# Substitutions in a minibinder for an Acidilobus nucleoside-triphosphatase

The starting design, a 91-residue minibinder, lay with its second and third helices against the target, nucleoside-triphosphatase JCHSAcid_01010 from Acidilobus.

Target sequence: MRAARLLAITGRPGVGKTTLALALADKAKGIGCRVGGFVTPEIRTAAGPRWGFKLKDLYDGDEHLLASVDSTGVRIGKYRLDPDAEDFLLSVITKALSLADLVIIDEVGPMELSLKGFREAIRDLLTRRPLPTAITFHYRLRQSDPQIYYLISRDKVIELTEHNRDLIKARLDELVRWLVDEACSDKGGQGPALHT

Starting binder sequence: QEDIEEALEELIKLAEKLKSKGGKVNDPEIQEVRKLIYMVYMKLYDEMEEELEEREDDDDDDEDVDEKLEELEELGKRLDKVTEDFNKIYQ

Predicted starting complex, target first:
Amino acid sequence: MRAARLLAITGRPGVGKTTLALALADKAKGIGCRVGGFVTPEIRTAAGPRWGFKLKDLYDGDEHLLASVDSTGVRIGKYRLDPDAEDFLLSVITKALSLADLVIIDEVGPMELSLKGFREAIRDLLTRRPLPTAITFHYRLRQSDPQIYYLISRDKVIELTEHNRDLIKARLDELVRWLVDEACSDKGGQGPALHT
Amino acid sequence: QEDIEEALEELIKLAEKLKSKGGKVNDPEIQEVRKLIYMVYMKLYDEMEEELEEREDDDDDDEDVDEKLEELEELGKRLDKVTEDFNKIYQ
């Protein structure tokens, strides 16, 4: 058995990496894949400034705070991490490895990698490659964490730009089919529908 | 921007301190520097994203935003160099 395929997506801030990750998830679900992993949506105040980030588990829609200006954990940038964010992230990865056909991770960057347990889990995932994986990563990852960059860049790497993002979105079906390589052909539907 | 320069200077001092220890640096000390690297990159990215959002605002002068982005890019090059030097020793 060959190692499962890995799609890595990078690009400058604001280019649409999270939007592409969500579109990949939707397309994969549409062809019968169970999708696990997480995305990291920003949280903004009503006035507009970014207040923090949350984690959304793609398998069941469960959410948890990652970081905010008001949180009490370790400071990173202008934010502080939520003290329980790492346990949530590890549970998301464990759930994806147990229950999903495809894992999507948005994003591997300085905030997420500052969590030692998460960094170890990502390194293990990228080394073992037990199932199809799509990861967005921070555009300076090669400089900030060369070890993780080496592992994440071993297969298909896309640099998303304002120039190419419409073309990539237009061929999303081809990209998803390449990524999952028949892994989902006999699977039914999404993960559990129990959402509150 | 001053917060990023202060954080970068702290990173430089800590990295130099570990370098002067030679092979006696333990894993928690390495992880402390790695966490600081991530913190400085995150500060830089927060500032850059805020400046890019201001470029799309009708109330702001795009020339001022472009100047700030260039200054942040120069700080990024300094950060990349410090990080590269650290990683050569402790990768």
């Amino acid at each position: 058995m060959r190692a499962a395929r890995l799609l890595a997506i990078t690009g400058r801030p604001g280019v649409g990496k999270t939007t592409l990750a969500l579109a990949l998830a939707d397309k994969a679900k549409g062809i019968g894949c169970r999708v696990g992993g997480f995305v990291t949506p920003e949280i903004r105040t009503a006035a507009g400034p970014r207040w923090g980030f949350k984690l959304k588990d793609l398998y069941d829609g469960d959410e948890h705070l990652l970081a905010s200006v008001d949180s009490t954990g370790v400071r990173i940038g202008k934010y502080r991490l939520d003290p329980d964010a790492e346990d949530f992230l590890l549970s998301v990865i464990t759930k994806a490895l147990s229950l999903a056909d495809l894992v999507i991770i948005d994003e591997v960057g300085p905030m997420e990698l500052s969590l030692k347990g998460f960094r170890e889990a990502i390194r293990d995932l990228l080394t073992r490659r037990p199932l199809p994986t799509a990861i967005t990563f921070h555009y300076r990852l090669r400089q900030s964490d060369p070890q993780i960059y080496y592992l994440i860049s071993r297969d298909k790497v896309i640099e998303l730009t304002e120039h190419n993002r419409d073309l990539i979105k237009a061929r999303l079906d081809e990209l998803v089919r390449w990524l999952v390589d028949e892994a989902c052909s006999d699977k039914g539907g999404q993960g559990p529908a129990l959402h509150t | 921007q001053e917060d990023i320069e202060e954080a970068l200077e702290e990173l430089i001092k800590l990295a130099e301190k570990l370098k002067s220890k030679g092979g006696k640096v333990n894993d928690p000390e390495i992880q402390e520097v790695r966490k600081l690297i991530y913190m400085v990159y995150m500060k830089l990215y927060d500032e850059m994203e805020e400046e890019l959002e201001e470029r799309e605002d009708d109330d702001d002068d795009d020339e001022d935003v472009d100047e700030k982005l260039e200054e942040l890019e120069e700080l990024g090059k300094r950060l990349d160099k410090v990080t590269e030097d650290f990683n050569k020793i402790y990768q």

On helix 2, binder Tyr38, Tyr41, Met42 and Tyr45 covered a patch around target Pro110, while acidic residues paired with target Arg44, Arg50 and Lys78. Helix 3 reached target Arg12, Arg140 and Gln143.

All structures and outcomes were computed, not measured, and real binding may differ. Each round was compared with the template, the best design up to that point.

## 1. Y38F

Y38F was disfavored by the calculation. Binder Tyr38 had rested on target Pro110, Leu113 and Ser114 and hydrogen-bonded to Asp145. With phenylalanine the binder could not be placed reliably, suggesting that the hydroxyl mattered.

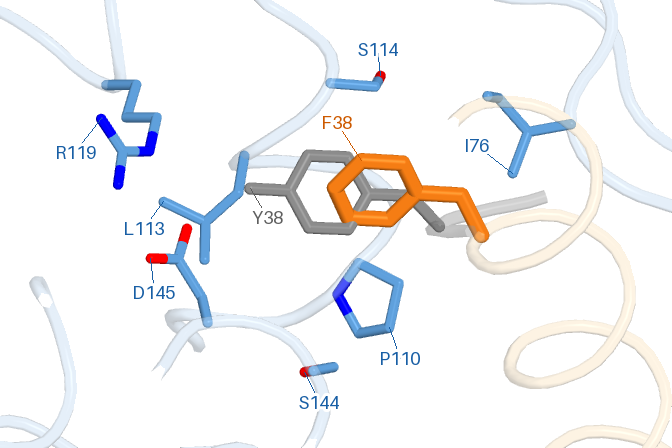
Y38F near target Pro110 and Asp145, with the old side chain gray, the new one orange and target residues blue. Only one of the repeated predictions is pictured each time, with dashes for its possible hydrogen bonds; only those that persist from model to model count as bonds in the text.

## 2. Y38L

Y38L also underperformed in silico, leaving the binding mode uncertain. Leucine, like phenylalanine, cannot hydrogen-bond to target Asp145, so hydrophobicity alone appeared insufficient here.

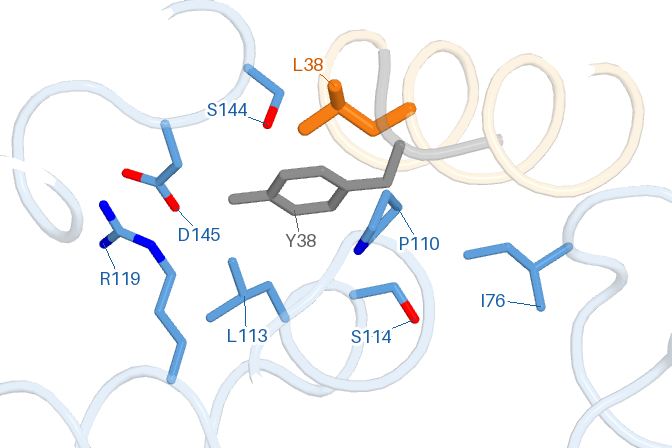
Y38L, overlaid on the earlier pose, near target Leu113 and Asp145.

## 3. E49D + E73L + D80E

Predicted binding was weaker with E49D + E73L + D80E, and no dependable complex emerged. The original residues had formed salt bridges with target Arg50, Arg12 and Arg140, respectively. Leucine removed one charge and the other substitutions changed the reach of a carboxylate, but their effects could not be separated.

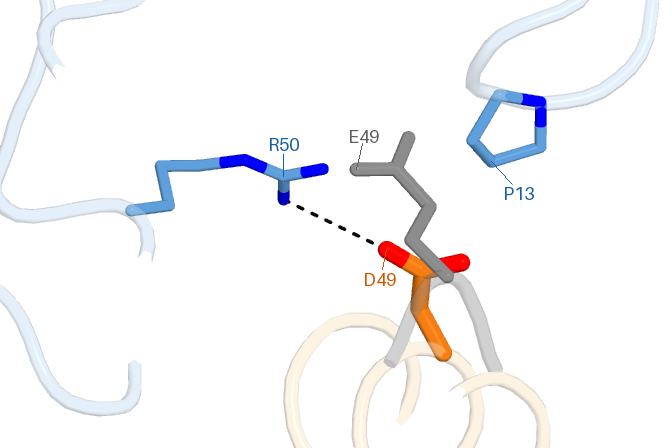
E49D beside target Pro13 and Arg50.

## 4. E53P

E53P was predicted to be tolerated, with essentially no change, and the template was kept. The salt bridge from binder Glu53 to target Arg44 disappeared, as did the contact between binder Lys43 and target Gly77. Both seemed dispensable.

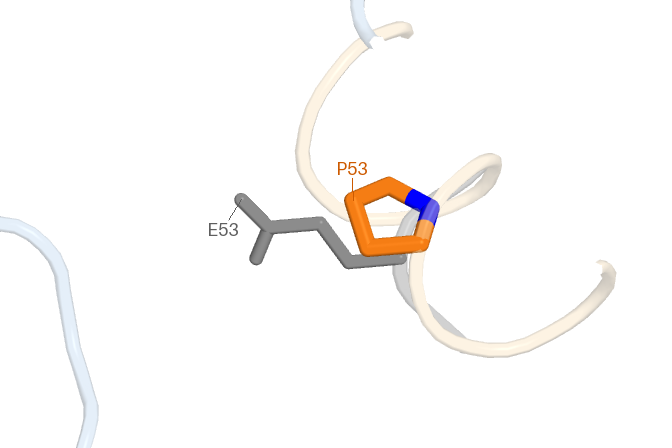
E53P, with the old binder overlaid on the new pose and no target residue close enough to draw.

## 5. E49H

E49H was far superior by the score and became the template. Binder Glu49 had touched target Pro13 and formed a salt bridge with Arg50. Histidine gave up that charge pair but lay against Pro13, Gly14 and Arg50. Its flat ring probably fitted these loops better than a flexible carboxylate.

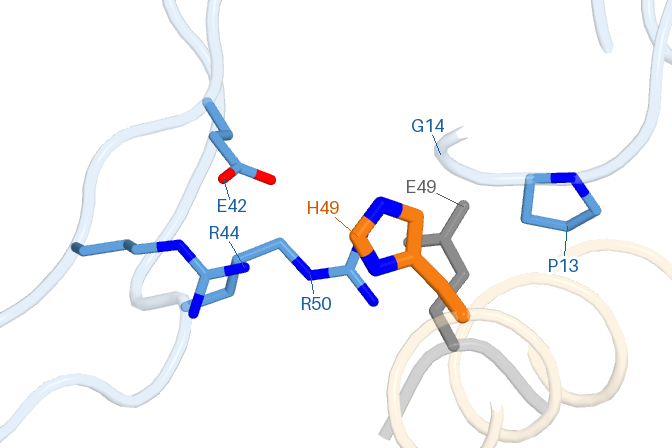
E49H among target Pro13, Gly14 and Arg50.

## 6. M42L + D46P + E56R

M42L + D46P + E56R was predicted to be highly damaging, and the binder's placement became unreliable. Binder Met42 had nestled among target Phe53, Ile76, Gly77, Tyr79 and Met111, while Asp46 had engaged Arg50, Lys78 and Tyr79. Proline removed that charge and may have distorted helix 2. Any relief from replacing binder Glu56, near the like-charged target Glu162, did not compensate.

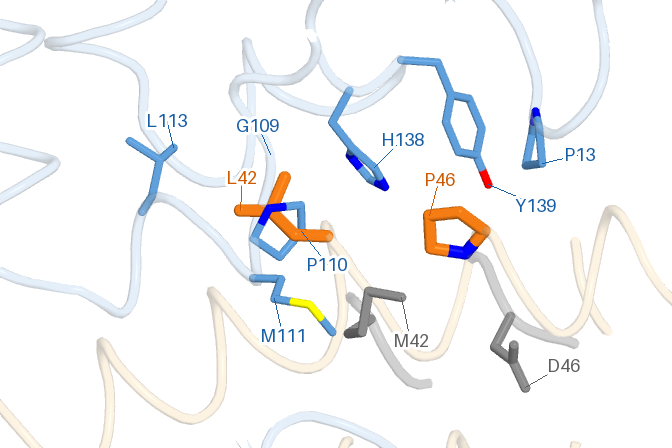
M42L + D46P, overlaid on the earlier pose, with target Pro110, Met111 and His138.

## 7. D80S

Predicted binding was much weaker with D80S, which yielded no convincing complex. Binder Asp80 had paired with target Arg140 and touched Gln143. Serine is shorter and neutral, so this single substitution pointed to the salt bridge as an anchor for helix 3.

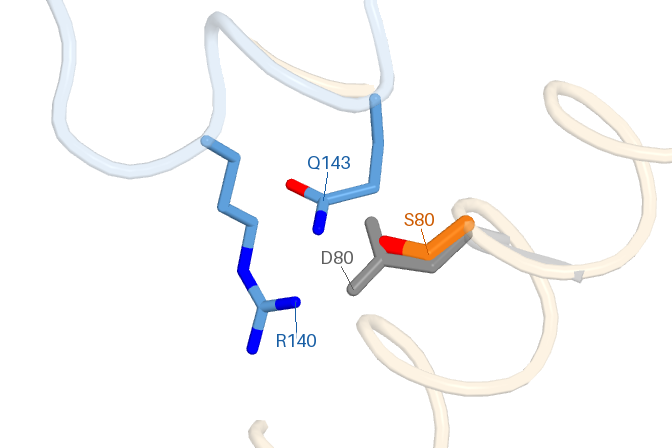
D80S, overlaid on the earlier pose, near target Arg140 and Gln143.

## 8. Y41T + M48I + T83N

The calculation strongly disfavored Y41T + M48I + T83N and did not settle on a pose. Binder Tyr41 had spanned target Pro110, His138, Arg140 and Ser144, Met48 had touched Pro13, and Thr83 had only grazed Gln143 and Ser144. Losing the broad ring was a plausible but unisolated cause.

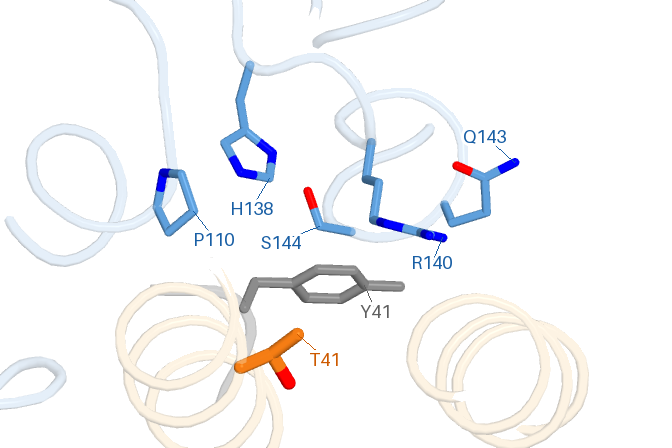
Y41T, overlaid on the earlier pose, near target Pro110, His138 and Arg140.

## 9. L44W + H49T + L52Y

L44W + H49T + L52Y was far inferior by the score, with no trustworthy interface. Threonine removed the binder's histidine ring from target Pro13, Gly14 and Arg50. Larger aromatics might also have crowded the sites where binder Leu44 had met target Arg140 and Leu52 had brushed Arg12 and Pro13.

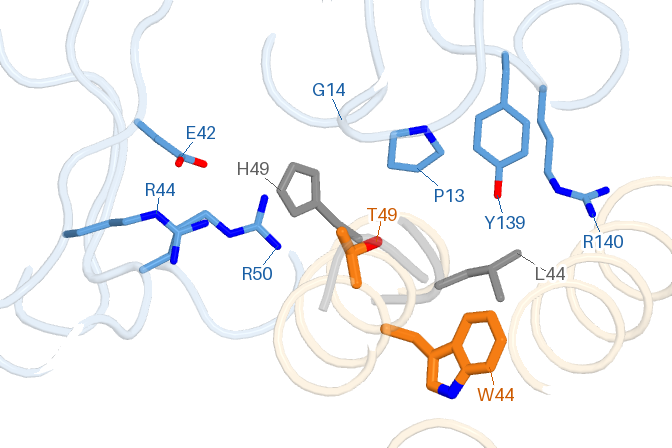
H49T + L44W, overlaid on the earlier pose, with target Pro13, Arg50 and Arg140.

## 10. E73D + D80Y + N87D

E73D + D80Y + N87D underperformed greatly in silico, and its docking was uncertain. Binder Glu73 had bridged target Arg12 and Arg140, and Asn87 had hydrogen-bonded to the backbone of target Gln143. Losing the Asp80 charge echoed round 7, although shortening Glu73 or removing the Asn87 donor could have contributed.

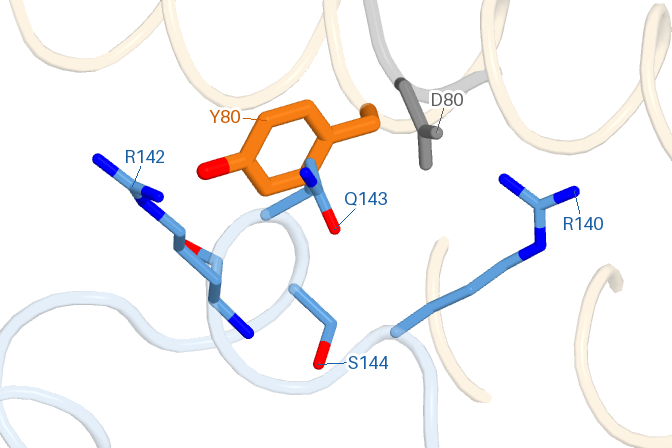
D80Y, overlaid on the earlier pose, near target Arg140 and Gln143.

## 11. Y38F + Y41F + D80E

Despite its conservative chemistry, Y38F + Y41F + D80E was predicted to be severely damaging and lacked a well-defined pose. Y38F had already been disfavored alone. The cost of removing the binder's Tyr41 hydroxyl, or lengthening the acid facing target Arg140, remained unresolved.

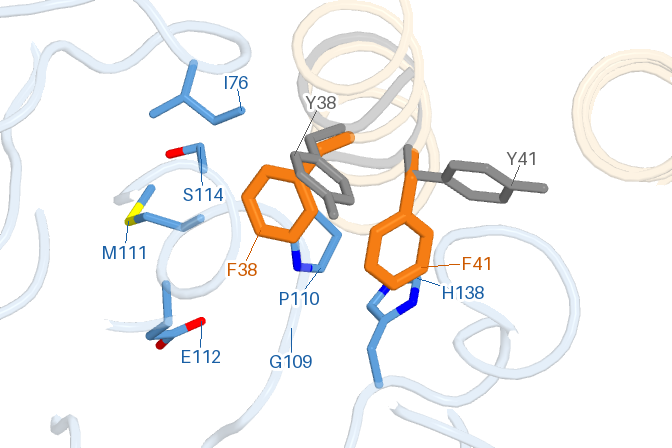
Y38F + Y41F, overlaid on the earlier pose, near target Pro110, Ser114 and His138.

## 12. D27Q + Y41K + L52Y

With D27Q + Y41K + L52Y, predicted binding was far weaker and the arrangement unclear. In the template, binder Asp27 had no persistent target contact and Leu52 only marginal ones. Suspicion therefore fell on Lys41, which replaced a ring with a positive charge near target Arg140.

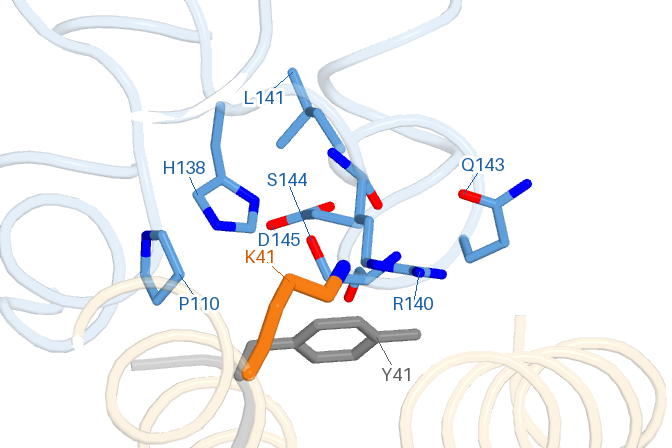
Y41K, overlaid on the earlier pose, near target Pro110 and Arg140.

## 13. Y45W

Y45W was favored by the calculation and became the template. Tryptophan kept the tyrosine's contacts with target Pro13, His138 and Tyr139 and added Arg50 and Phe53, so the wider ring probably helped by covering more surface. Binder Met39 and Leu52 gained contacts with target Gly77 and Arg12, respectively, while Asp46 stopped packing against target Lys78.

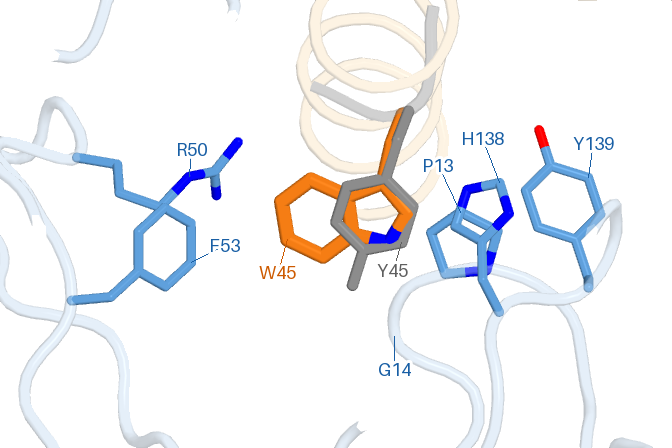
Y45W among target Pro13, Arg50, Phe53, His138 and Tyr139.

## 14. M42F + W45S + M48E

M42F + W45S + M48E outperformed the template in silico and replaced it. Binder Phe42 kept the methionine's contacts and added target Pro110. Ser45 covered less than tryptophan but hydrogen-bonded to target His138. Where Met48 had only skimmed the surface, Glu48 formed a salt bridge with target Arg12 and a hydrogen bond with Tyr139.

Elsewhere, binder Tyr38 gained a hydrogen bond to target Arg119 and Glu50 paired with Arg50 and Lys78, while binder Met39 and Asp46 lost some contacts. The new interactions may have offset the missing tryptophan, but no substitution could be credited alone.

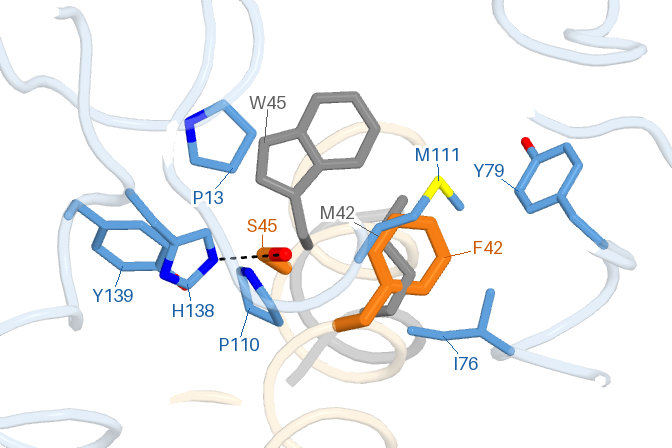
M42F + W45S with target Tyr79, Pro110, His138 and Tyr139.

## 15. K35V + D46E + N87H

K35V + D46E + N87H was strongly disfavored by the calculation. Binder Val35 gained a contact with target Ser114. Glu46 kept the salt bridge to target Arg50 but lost the backbone hydrogen bond, and His87 still touched target Pro146 but no longer bonded to Gln143. Binder Phe42, Glu48 and Glu50 also lost contacts with target Phe53, Pro13 and Arg50, respectively, suggesting a broadly poorer fit.

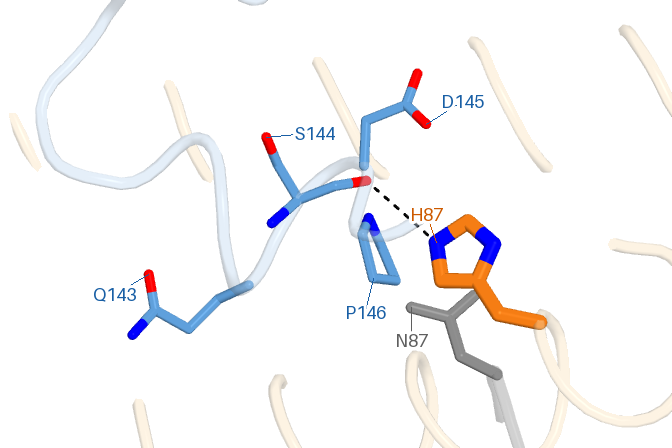
N87H near target Gln143 and Pro146.

## What the predictions favored

The best design came from round 14 and carried M42F + W45S + M48E + H49 in place of Glu49 (E49H). It was far superior to the start by the score, with a confidently modelled interface.

Final binder sequence: QEDIEEALEELIKLAEKLKSKGGKVNDPEIQEVRKLIYMVYFKLSDEEHEELEEREDDDDDDEDVDEKLEELEELGKRLDKVTEDFNKIYQ

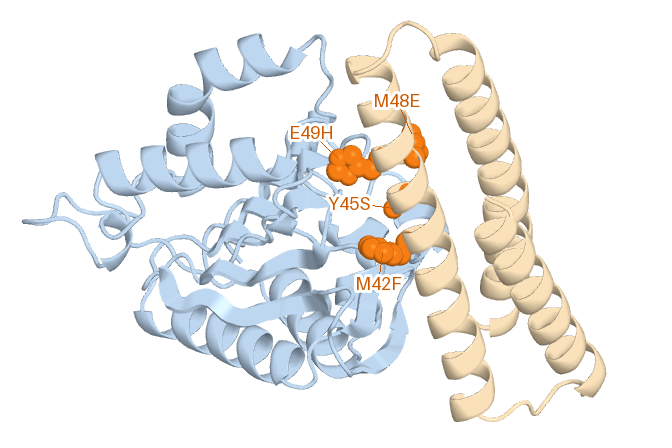
The final complex, with the target pale blue, the binder pale orange and side chains that differ from the start as orange spheres.

Single substitutions gave the clearest guidance. The predictions favored tyrosine at binder position 38 facing target Asp145, histidine at 49 against target Pro13, Gly14 and Arg50, and aspartate at 80 facing target Arg140. Position 45 accepted tryptophan or, alongside Phe42 and Glu48, a hydrogen-bonding serine. Glu53 appeared dispensable.

Combined substitutions suggested, less firmly, keeping binder Tyr41 and a large hydrophobic residue at 42 around target Pro110, acids at 46, 48 and 73 toward the target's arginines, and Asn87 at the backbone of target Gln143. The predictions argued against losing the Tyr38 hydroxyl or the Asp80 charge and, more tentatively, against proline at 46, lysine at 41 and changing the length of well-placed acidic side chains.